# Shaping a Minibinder for Dihydroneopterin Aldolase

The target is 7,8-dihydroneopterin aldolase from Flavobacteriales, an enzyme of folate biosynthesis.

Target sequence: MTGHRIDVLGQRFYSNHGCLPEEAVIGQEYLVNVRIWVDLTPSAESDDLDQTVDYVDVHRICAREMAIRSKLVEHVAGRILKALRAELPLTNAIDRIEVEITKFAPPIGGDCDRIAVTLQG

The starting binder, a helical protein of 64 residues: RVSRRRIRRQERNIRRVYRHQREQGNPKSESEIFAILALFFRRVLGADASDEEAEALARRVMAQ

Computed backbone of the complex, before any changes:
Amino acid sequence: MTGHRIDVLGQRFYSNHGCLPEEAVIGQEYLVNVRIWVDLTPSAESDDLDQTVDYVDVHRICAREMAIRSKLVEHVAGRILKALRAELPLTNAIDRIEVEITKFAPPIGGDCDRIAVTLQG
Amino acid sequence: RVSRRRIRRQERNIRRVYRHQREQGNPKSESEIFAILALFFRRVLGADASDEEAEALARRVMAQ
């Protein structure tokens, strides 16, 4: 593992995840951060897009999965992680992927701005 | 009440979501949306908000 990483941060979505009926109708604001550990030496030397992870692909996968309602935030995070592993062109060169999903204004009845869930794999 | 900062933060967040939902089109009537939004505010604020306070917040969000 080289420690090299591509981060796709602050991807904003308006989605209807959650267990409450009002969440299914009104929805909430979410952010998705994806961090991908992959050796960037080849693309740093060659300037060749085919030798790196295309963050356009990462965003497309995140957008697709965030549009499909899940009850649990970790469930949609799991779908994103699985889809990234299955669909990115350089998957065998990727050491690790981290998916962090933040939910704003969680309906928990306390003074809490947001909750976040992070999965790795 | 004592949590004005908390209420203002949550109102801002929910207003952004409400505006997005309006842009996407919502088949429910204005009164149905009001009822759902007031209930959502009660869920977010919990014991710190009365029904009347939640309804007032819902009206403020929808007026914008």

The target's site includes a helical stretch bearing Glu22, Val25 and Ile26, strand residues Tyr14, Gln28 and Glu29, and a loop running from Ala105 to the acidic Asp111 and Asp113. The binder faces it mainly with its first two helices.

All structures and binding outcomes here are computed predictions, not measurements. Each variant is made from, and compared with, the best design so far, called the parent.

## 1. Lysine 28 to histidine

Predicted binding improves when lysine 28 is mutated to histidine. From a binder loop, both side chains rest against the target's Val25, so the contacts do not explain the gain. His28 is carried forward.

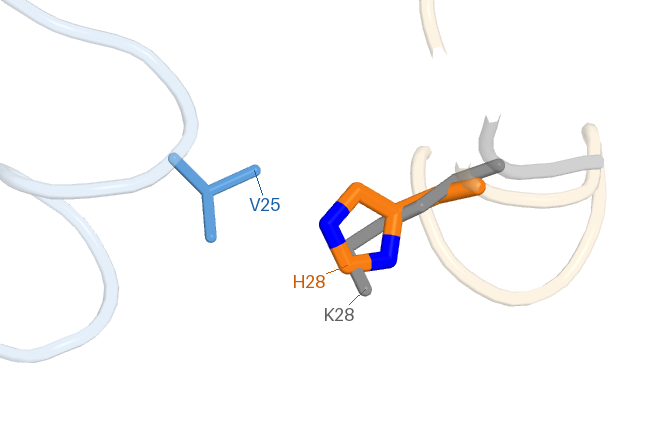
Lysine 28 to histidine beside the target's Val25, with the old side chain gray, the new one orange and target residues blue. Throughout, dashed lines are the polar contacts of just the one model drawn; the description keeps to bonds found in a majority of the models.

## 2. Arginine 6 to tryptophan, phenylalanine 40 to glutamine

Carrying arginine 6 to tryptophan and phenylalanine 40 to glutamine, the binder is expected to be weaker than the parent. In the first helix, tryptophan hydrogen-bonds to the target's Asp111 and Asp113 but forfeits the salt bridge to Asp111. In the second, glutamine only grazes the target, where phenylalanine lies against Glu22, Ile26, Gln28 and Pro107. Either loss could be responsible, and the parent stays.

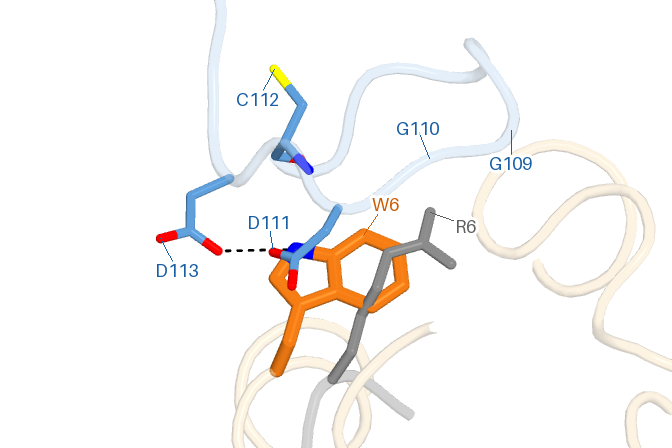
Arginine 6 to tryptophan, with target residues Gly109 through Asp113.

## 3. Asparagine 13 to serine

Benchmarked against the parent, the asparagine 13 to serine variant ranks about equally for predicted binding. This first-helix position exchanges marginal contact with the target's Ala105 and Asp113 for a hydrogen bond to its Glu29. The new bond may merely replace bonds to water. The mutation is not adopted here.

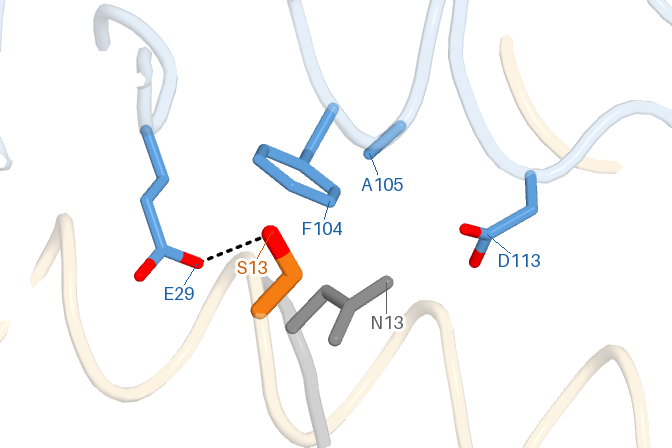
Asparagine 13 to serine, with the target's Glu29, Ala105 and Asp113.

## 4. Phenylalanine 40 to tyrosine

Modelled binding worsens with phenylalanine 40 to tyrosine. The added hydroxyl allows a hydrogen bond to the backbone of the target's Ala105, and the ring still meets Pro107, but it leaves Glu22, Ile26 and Gln28. In this parent, the bond apparently does not repay the lost packing. The binder keeps Phe40.

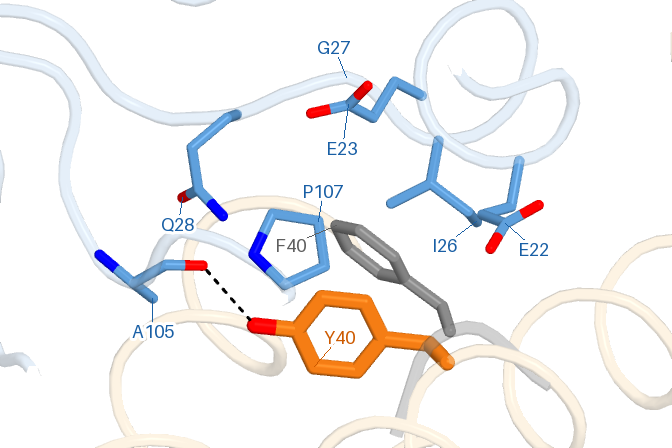
Phenylalanine 40 to tyrosine, with the target's Glu22, Ile26, Gln28, Ala105 and Pro107.

## 5. Arginine 9 to valine, isoleucine 33 to glutamine

With arginine 9 to valine and isoleucine 33 to glutamine, the binder is predicted to be weaker than the parent. Its Arg9 forms salt bridges with the target's Asp111 and Asp113, which valine cannot make, while its second-helix Ile33 only brushes the target's Val25. Lost charge pairing is a plausible cause, but the variant cannot be placed reliably on the target. Neither mutation is kept.

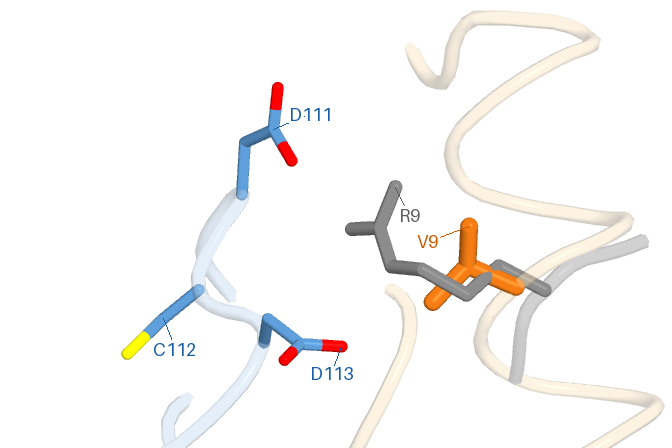
Arginine 9 to valine, with the target's Asp111, Cys112 and Asp113.

## 6. Arginine 43 to threonine

Set against the parent, the arginine 43 to threonine variant ranks lower for computed binding. From the second helix, arginine lies along the target's Leu20 and Pro107, pairs with Glu22 and makes a backbone hydrogen bond to Gly109. Threonine lacks both the reach and the charge, which may explain the result, although its bound arrangement is uncertain. The parent stands.

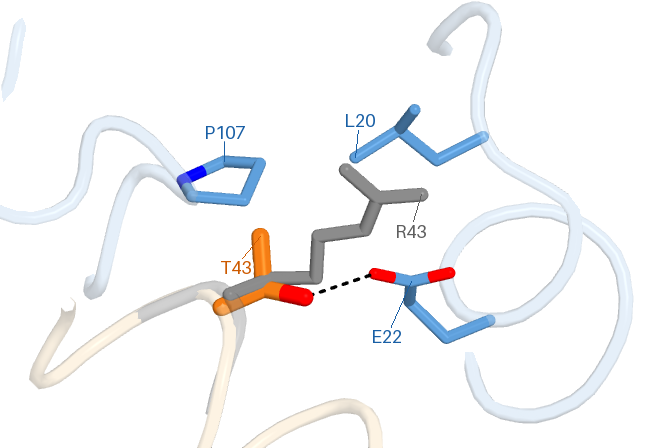
Arginine 43 to threonine, with the target's Leu20, Glu22 and Pro107.

## 7. Arginine 16 to aspartate, isoleucine 36 to valine, leucine 45 to methionine

Predicted binding worsens with arginine 16 to aspartate, isoleucine 36 to valine and leucine 45 to methionine. In the parent, Arg16 pairs with the target's Glu29, Ile36 covers the target's Glu22, Val25 and Ile26, and Leu45 hardly reaches the target's Gly109. Aspartate could repel Glu29, but with combined mutations and no dependable model of the complex, the cause stays open. All are dropped.

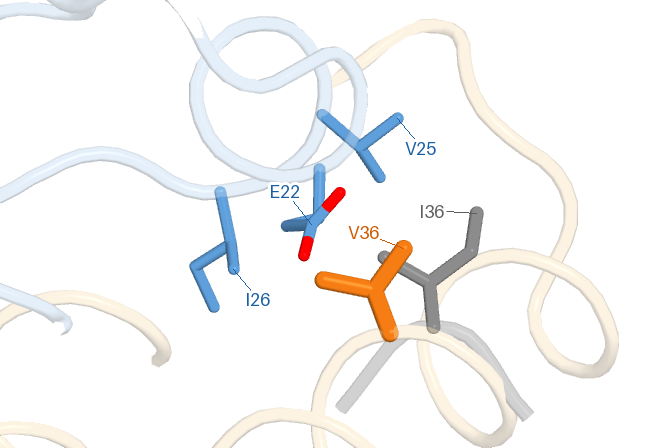
Isoleucine 36 to valine, with the target's Glu22, Val25 and Ile26.

## 8. Arginine 43 to methionine

Carrying arginine 43 to methionine, the binder is expected to hold less tightly than the parent. Methionine could in principle imitate arginine's nonpolar stem against the target's Leu20 and Pro107, but it cannot form the salt bridge to Glu22. Its placement is unresolved, yet together with the threonine result it suggests that charge matters here. The binder retains Arg43.

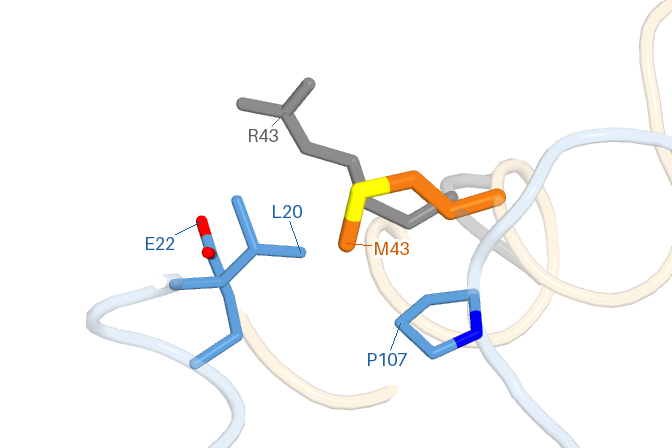
Arginine 43 to methionine, with the target's Leu20, Glu22 and Pro107.

## 9. Asparagine 13 to serine, isoleucine 14 to glutamine, valine 17 to threonine

Compared with the parent, the variant combining asparagine 13 to serine, isoleucine 14 to glutamine and valine 17 to threonine ranks higher for predicted binding. All lie in the first helix. Where isoleucine scarcely meets the target, glutamine leans on its Ile26 and hydrogen-bonds to the Gly27 backbone. Threonine keeps valine's contacts with the target's Tyr14, Gly27 and Gln28 but gives up Ile26 and Glu29, and serine makes only glancing contact. Elsewhere, the binder's Arg5 replaces its Arg6 in a salt bridge to the target's Asp111.

Glutamine's amide suits an available backbone group, but its contribution is not isolated. All three mutations pass into the new parent.

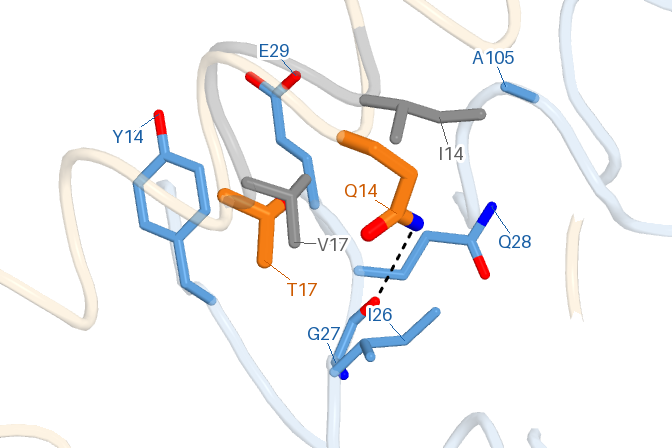
Valine 17 to threonine and isoleucine 14 to glutamine, with the target's Tyr14 and Ile26 through Glu29.

## 10. Arginine 9 to alanine

Computed binding worsens with arginine 9 to alanine. The salt bridges to the target's Asp111 and Asp113 disappear, as does packing against Ala105 and Cys112, and alanine finds no lasting partner. The binder's Arg5 also loses its salt bridge, and its Gln14 leaves the target's Ile26. The acidic loop appears to favor a long, positive side chain here, and arginine stays.

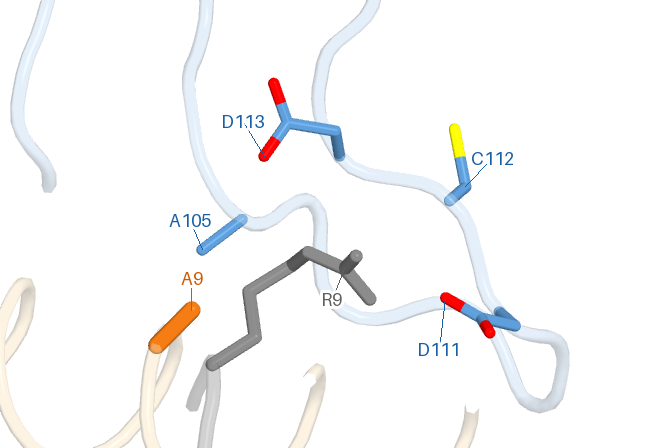
Arginine 9 to alanine, with the target's Ala105, Asp111, Cys112 and Asp113.

## 11. Leucine 37 to isoleucine

With leucine 37 to isoleucine, the binder is predicted to be far weaker than the parent. Both isomers touch the target's Ile26 from the second helix, so the contacts do not account for so large a drop. Branching nearer the backbone may fit this helical position poorly. Leucine is retained.

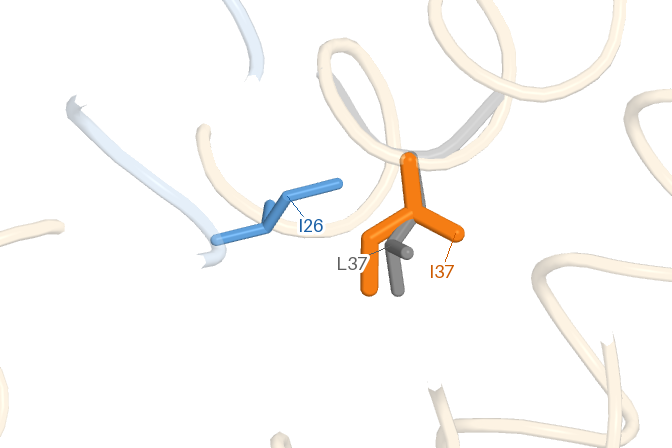
Leucine 37 to isoleucine, with the target's Ile26.

## 12. Arginine 6 to threonine, arginine 16 to tryptophan, threonine 17 to histidine

Benchmarked against the parent, the variant with arginine 6 to threonine, arginine 16 to tryptophan and threonine 17 to histidine ranks far lower for modelled binding. Each newcomer finds target partners: threonine hydrogen-bonds to Asp111, tryptophan meets Tyr14, and histidine contacts Ile26 and bonds to the Gly27 backbone. However, position 6 loses its bond to the target's Gly109, position 16 its salt bridge to Glu29, and the binder's Arg5 and Arg9 theirs to the target's Asp111. The new contacts seem a poor exchange for charge pairing, and the parent remains.

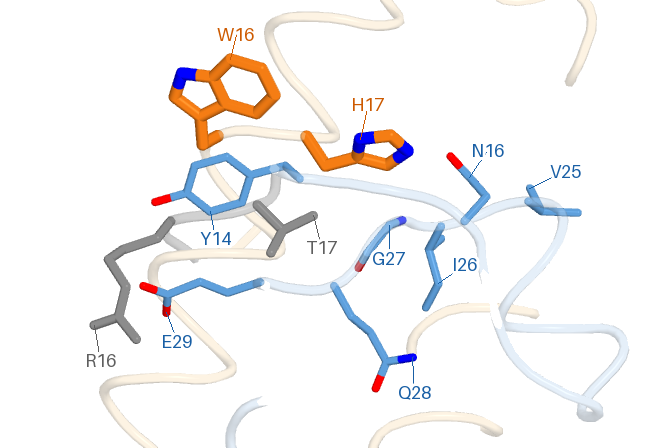
Threonine 17 to histidine and arginine 16 to tryptophan, with the target's Tyr14, Ile26, Gly27 and Glu29.

## 13. Valine 2 to proline, isoleucine 36 to alanine

Predicted binding improves with valine 2 to proline and isoleucine 36 to alanine. Position 2, in the binder's opening loop, has no persistent target contact before or after. Alanine still touches the target's Glu22 and Val25 but no longer Ile26, while the binder's Gln10 gains contact with the target's Ala105 and a bond to the Pro106 backbone. A smaller side chain may let the helices settle differently, or proline may stiffen the terminus. Both mutations are carried forward.

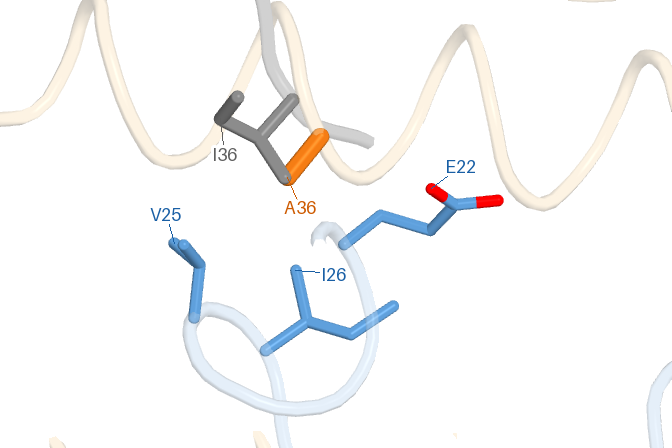
Isoleucine 36 to alanine, with the target's Glu22, Val25 and Ile26.

## 14. Threonine 17 to leucine

Carrying threonine 17 to leucine, the binder is expected to be weaker than the parent. Leucine meets the same target residues, Tyr14, Gly27 and Gln28, but the binder's nearby Gln14 loses its hold on the target's Ile26 and Gly27. The larger side chain may crowd out its neighbor. Threonine stays.

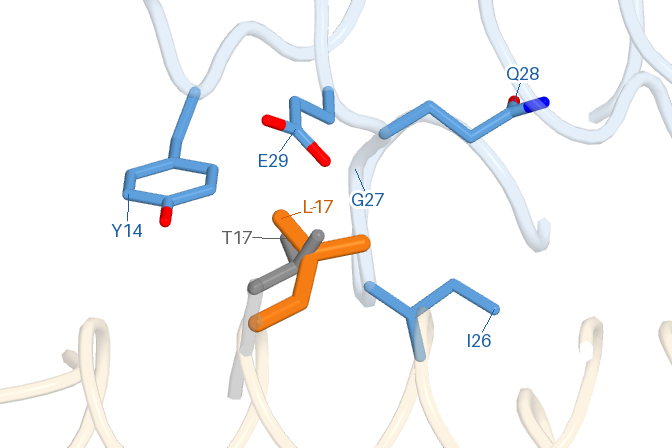
Threonine 17 to leucine, with the target's Tyr14, Gly27 and Gln28.

## 15. Glutamine 10 to phenylalanine, glutamine 21 to serine, leucine 37 to glutamate

Against the parent, the variant with glutamine 10 to phenylalanine, glutamine 21 to serine and leucine 37 to glutamate ranks far lower for predicted binding. Phenylalanine covers the target's Ala105 and Pro107 without the bond to Pro106, and serine loses glutamine's bond to the target's Asn16. Glutamate sets a charge against the target's nonpolar Ile26, a likely but unisolated penalty. The binder's Gln14 again loses its contacts. None of these mutations is kept.

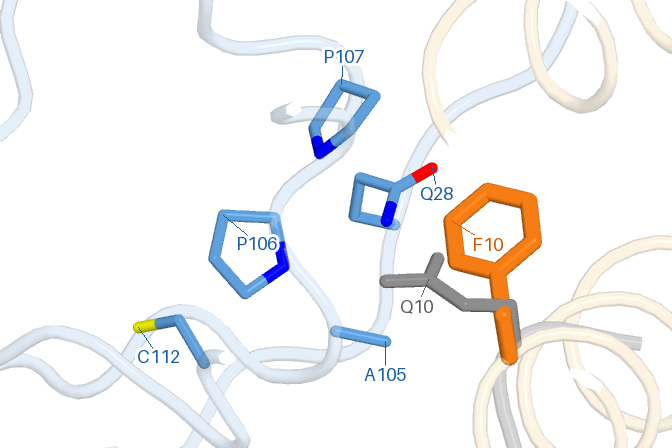
Glutamine 10 to phenylalanine, with the target's Ala105, Pro106 and Pro107.

## 16. Histidine 20 to tyrosine

Modelled binding holds about level with histidine 20 to tyrosine. Either ring reaches from the first helix to the target's Tyr14, suggesting that they serve much the same purpose. The parent keeps histidine.

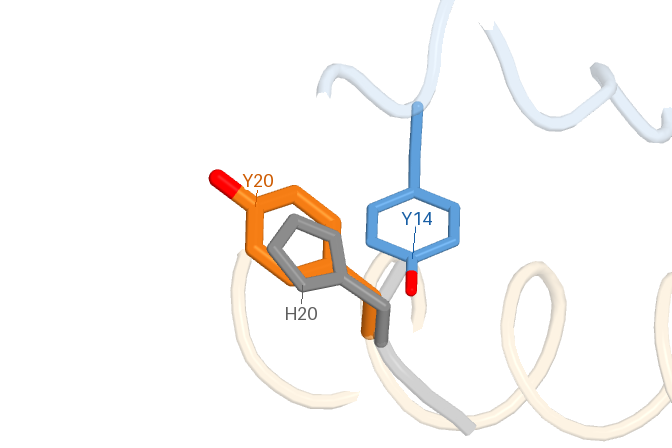
Histidine 20 to tyrosine, with the target's Tyr14.

## 17. Phenylalanine 40 to tyrosine

Carrying phenylalanine 40 to tyrosine, the binder is predicted to be stronger than the current parent. As in variant 4, tyrosine bonds to the backbone of the target's Ala105 and touches Pro107, but now it also keeps Ile26, giving up only Gln28. The intervening mutations, perhaps the smaller residue at binder position 36, may let the ring bond and pack at once. The binder's Pro2 and Ser3 also engage the target's Gly110 and Asp111, respectively. Tyr40 joins the parent.

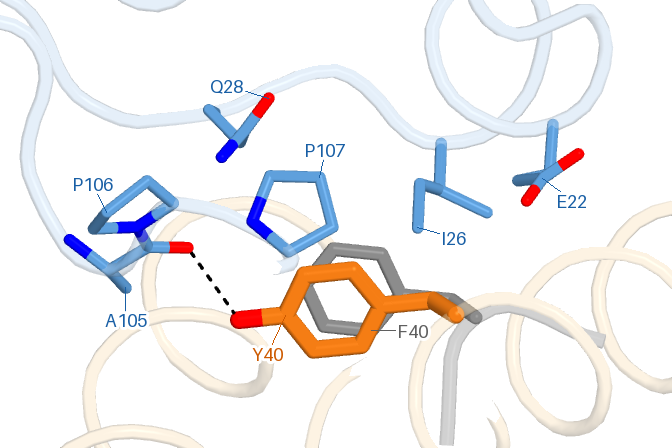
Phenylalanine 40 to tyrosine, with the target's Ile26, Gln28, Ala105 and Pro107.

## 18. Serine 3 to threonine, glutamine 10 to valine

Benchmarked against the parent, the variant with serine 3 to threonine and glutamine 10 to valine ranks higher for computed binding. Threonine preserves serine's backbone and side-chain hydrogen bonds to the target's Asp111 and adds packing there, presumably through its methyl group. Valine stays against the target's Ala105 but loses the bond to Pro106. Closer packing may outweigh that loss, though neither mutation is tested alone. Both are kept.

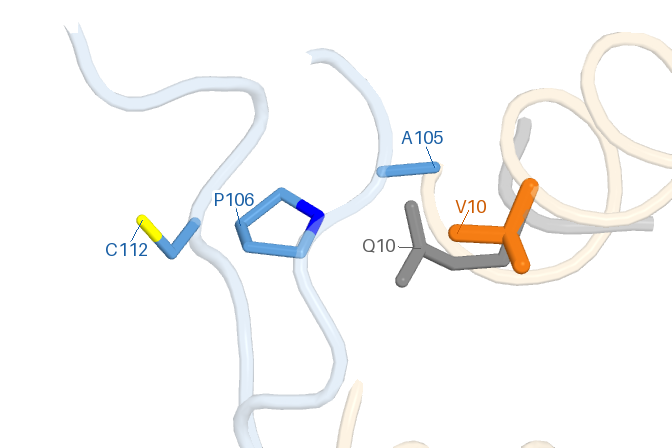
Glutamine 10 to valine, with the target's Ala105, Pro106 and Cys112.

## What the target wants from a binder

Variant 18 is the best design overall, with a confidently modelled interface and predicted binding far better than that of the start.

Final sequence: RPTRRRIRRVERSQRRTYRHQREQGNPHSESEIFAALALYFRRVLGADASDEEAEALARRVMAQ

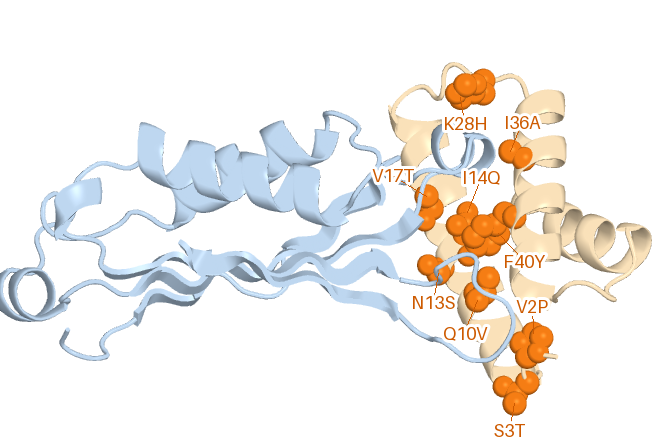
The final complex, with the target pale blue, the binder pale orange and side chains that differ from the start as orange spheres.

The predictions favor long, positive side chains opposite the target's acids: binder Arg9 at Asp113, Arg43 at Glu22 and, on less direct evidence, Arg16 at Glu29. The binder's Arg6 bonds to the backbone of the target's loop, and its Thr3 to the target's Asp111.

Around the target's Ile26, they favor leucine at binder position 37 and an aromatic ring at 40, with tyrosine preferred when it can bond to the target's Ala105 without leaving Ile26. Glutamine at 14 and compact residues at 10, 17 and 36 belong to favored combinations. Histidine is preferred to lysine at 28, while position 20 accepts histidine or tyrosine.

The predictions argue against removing the interface arginines, enlarging position 17, or replacing the binder's Leu37 even with its isomer. They also discourage accepting a new hydrogen bond at the cost of salt bridges or broad aromatic packing.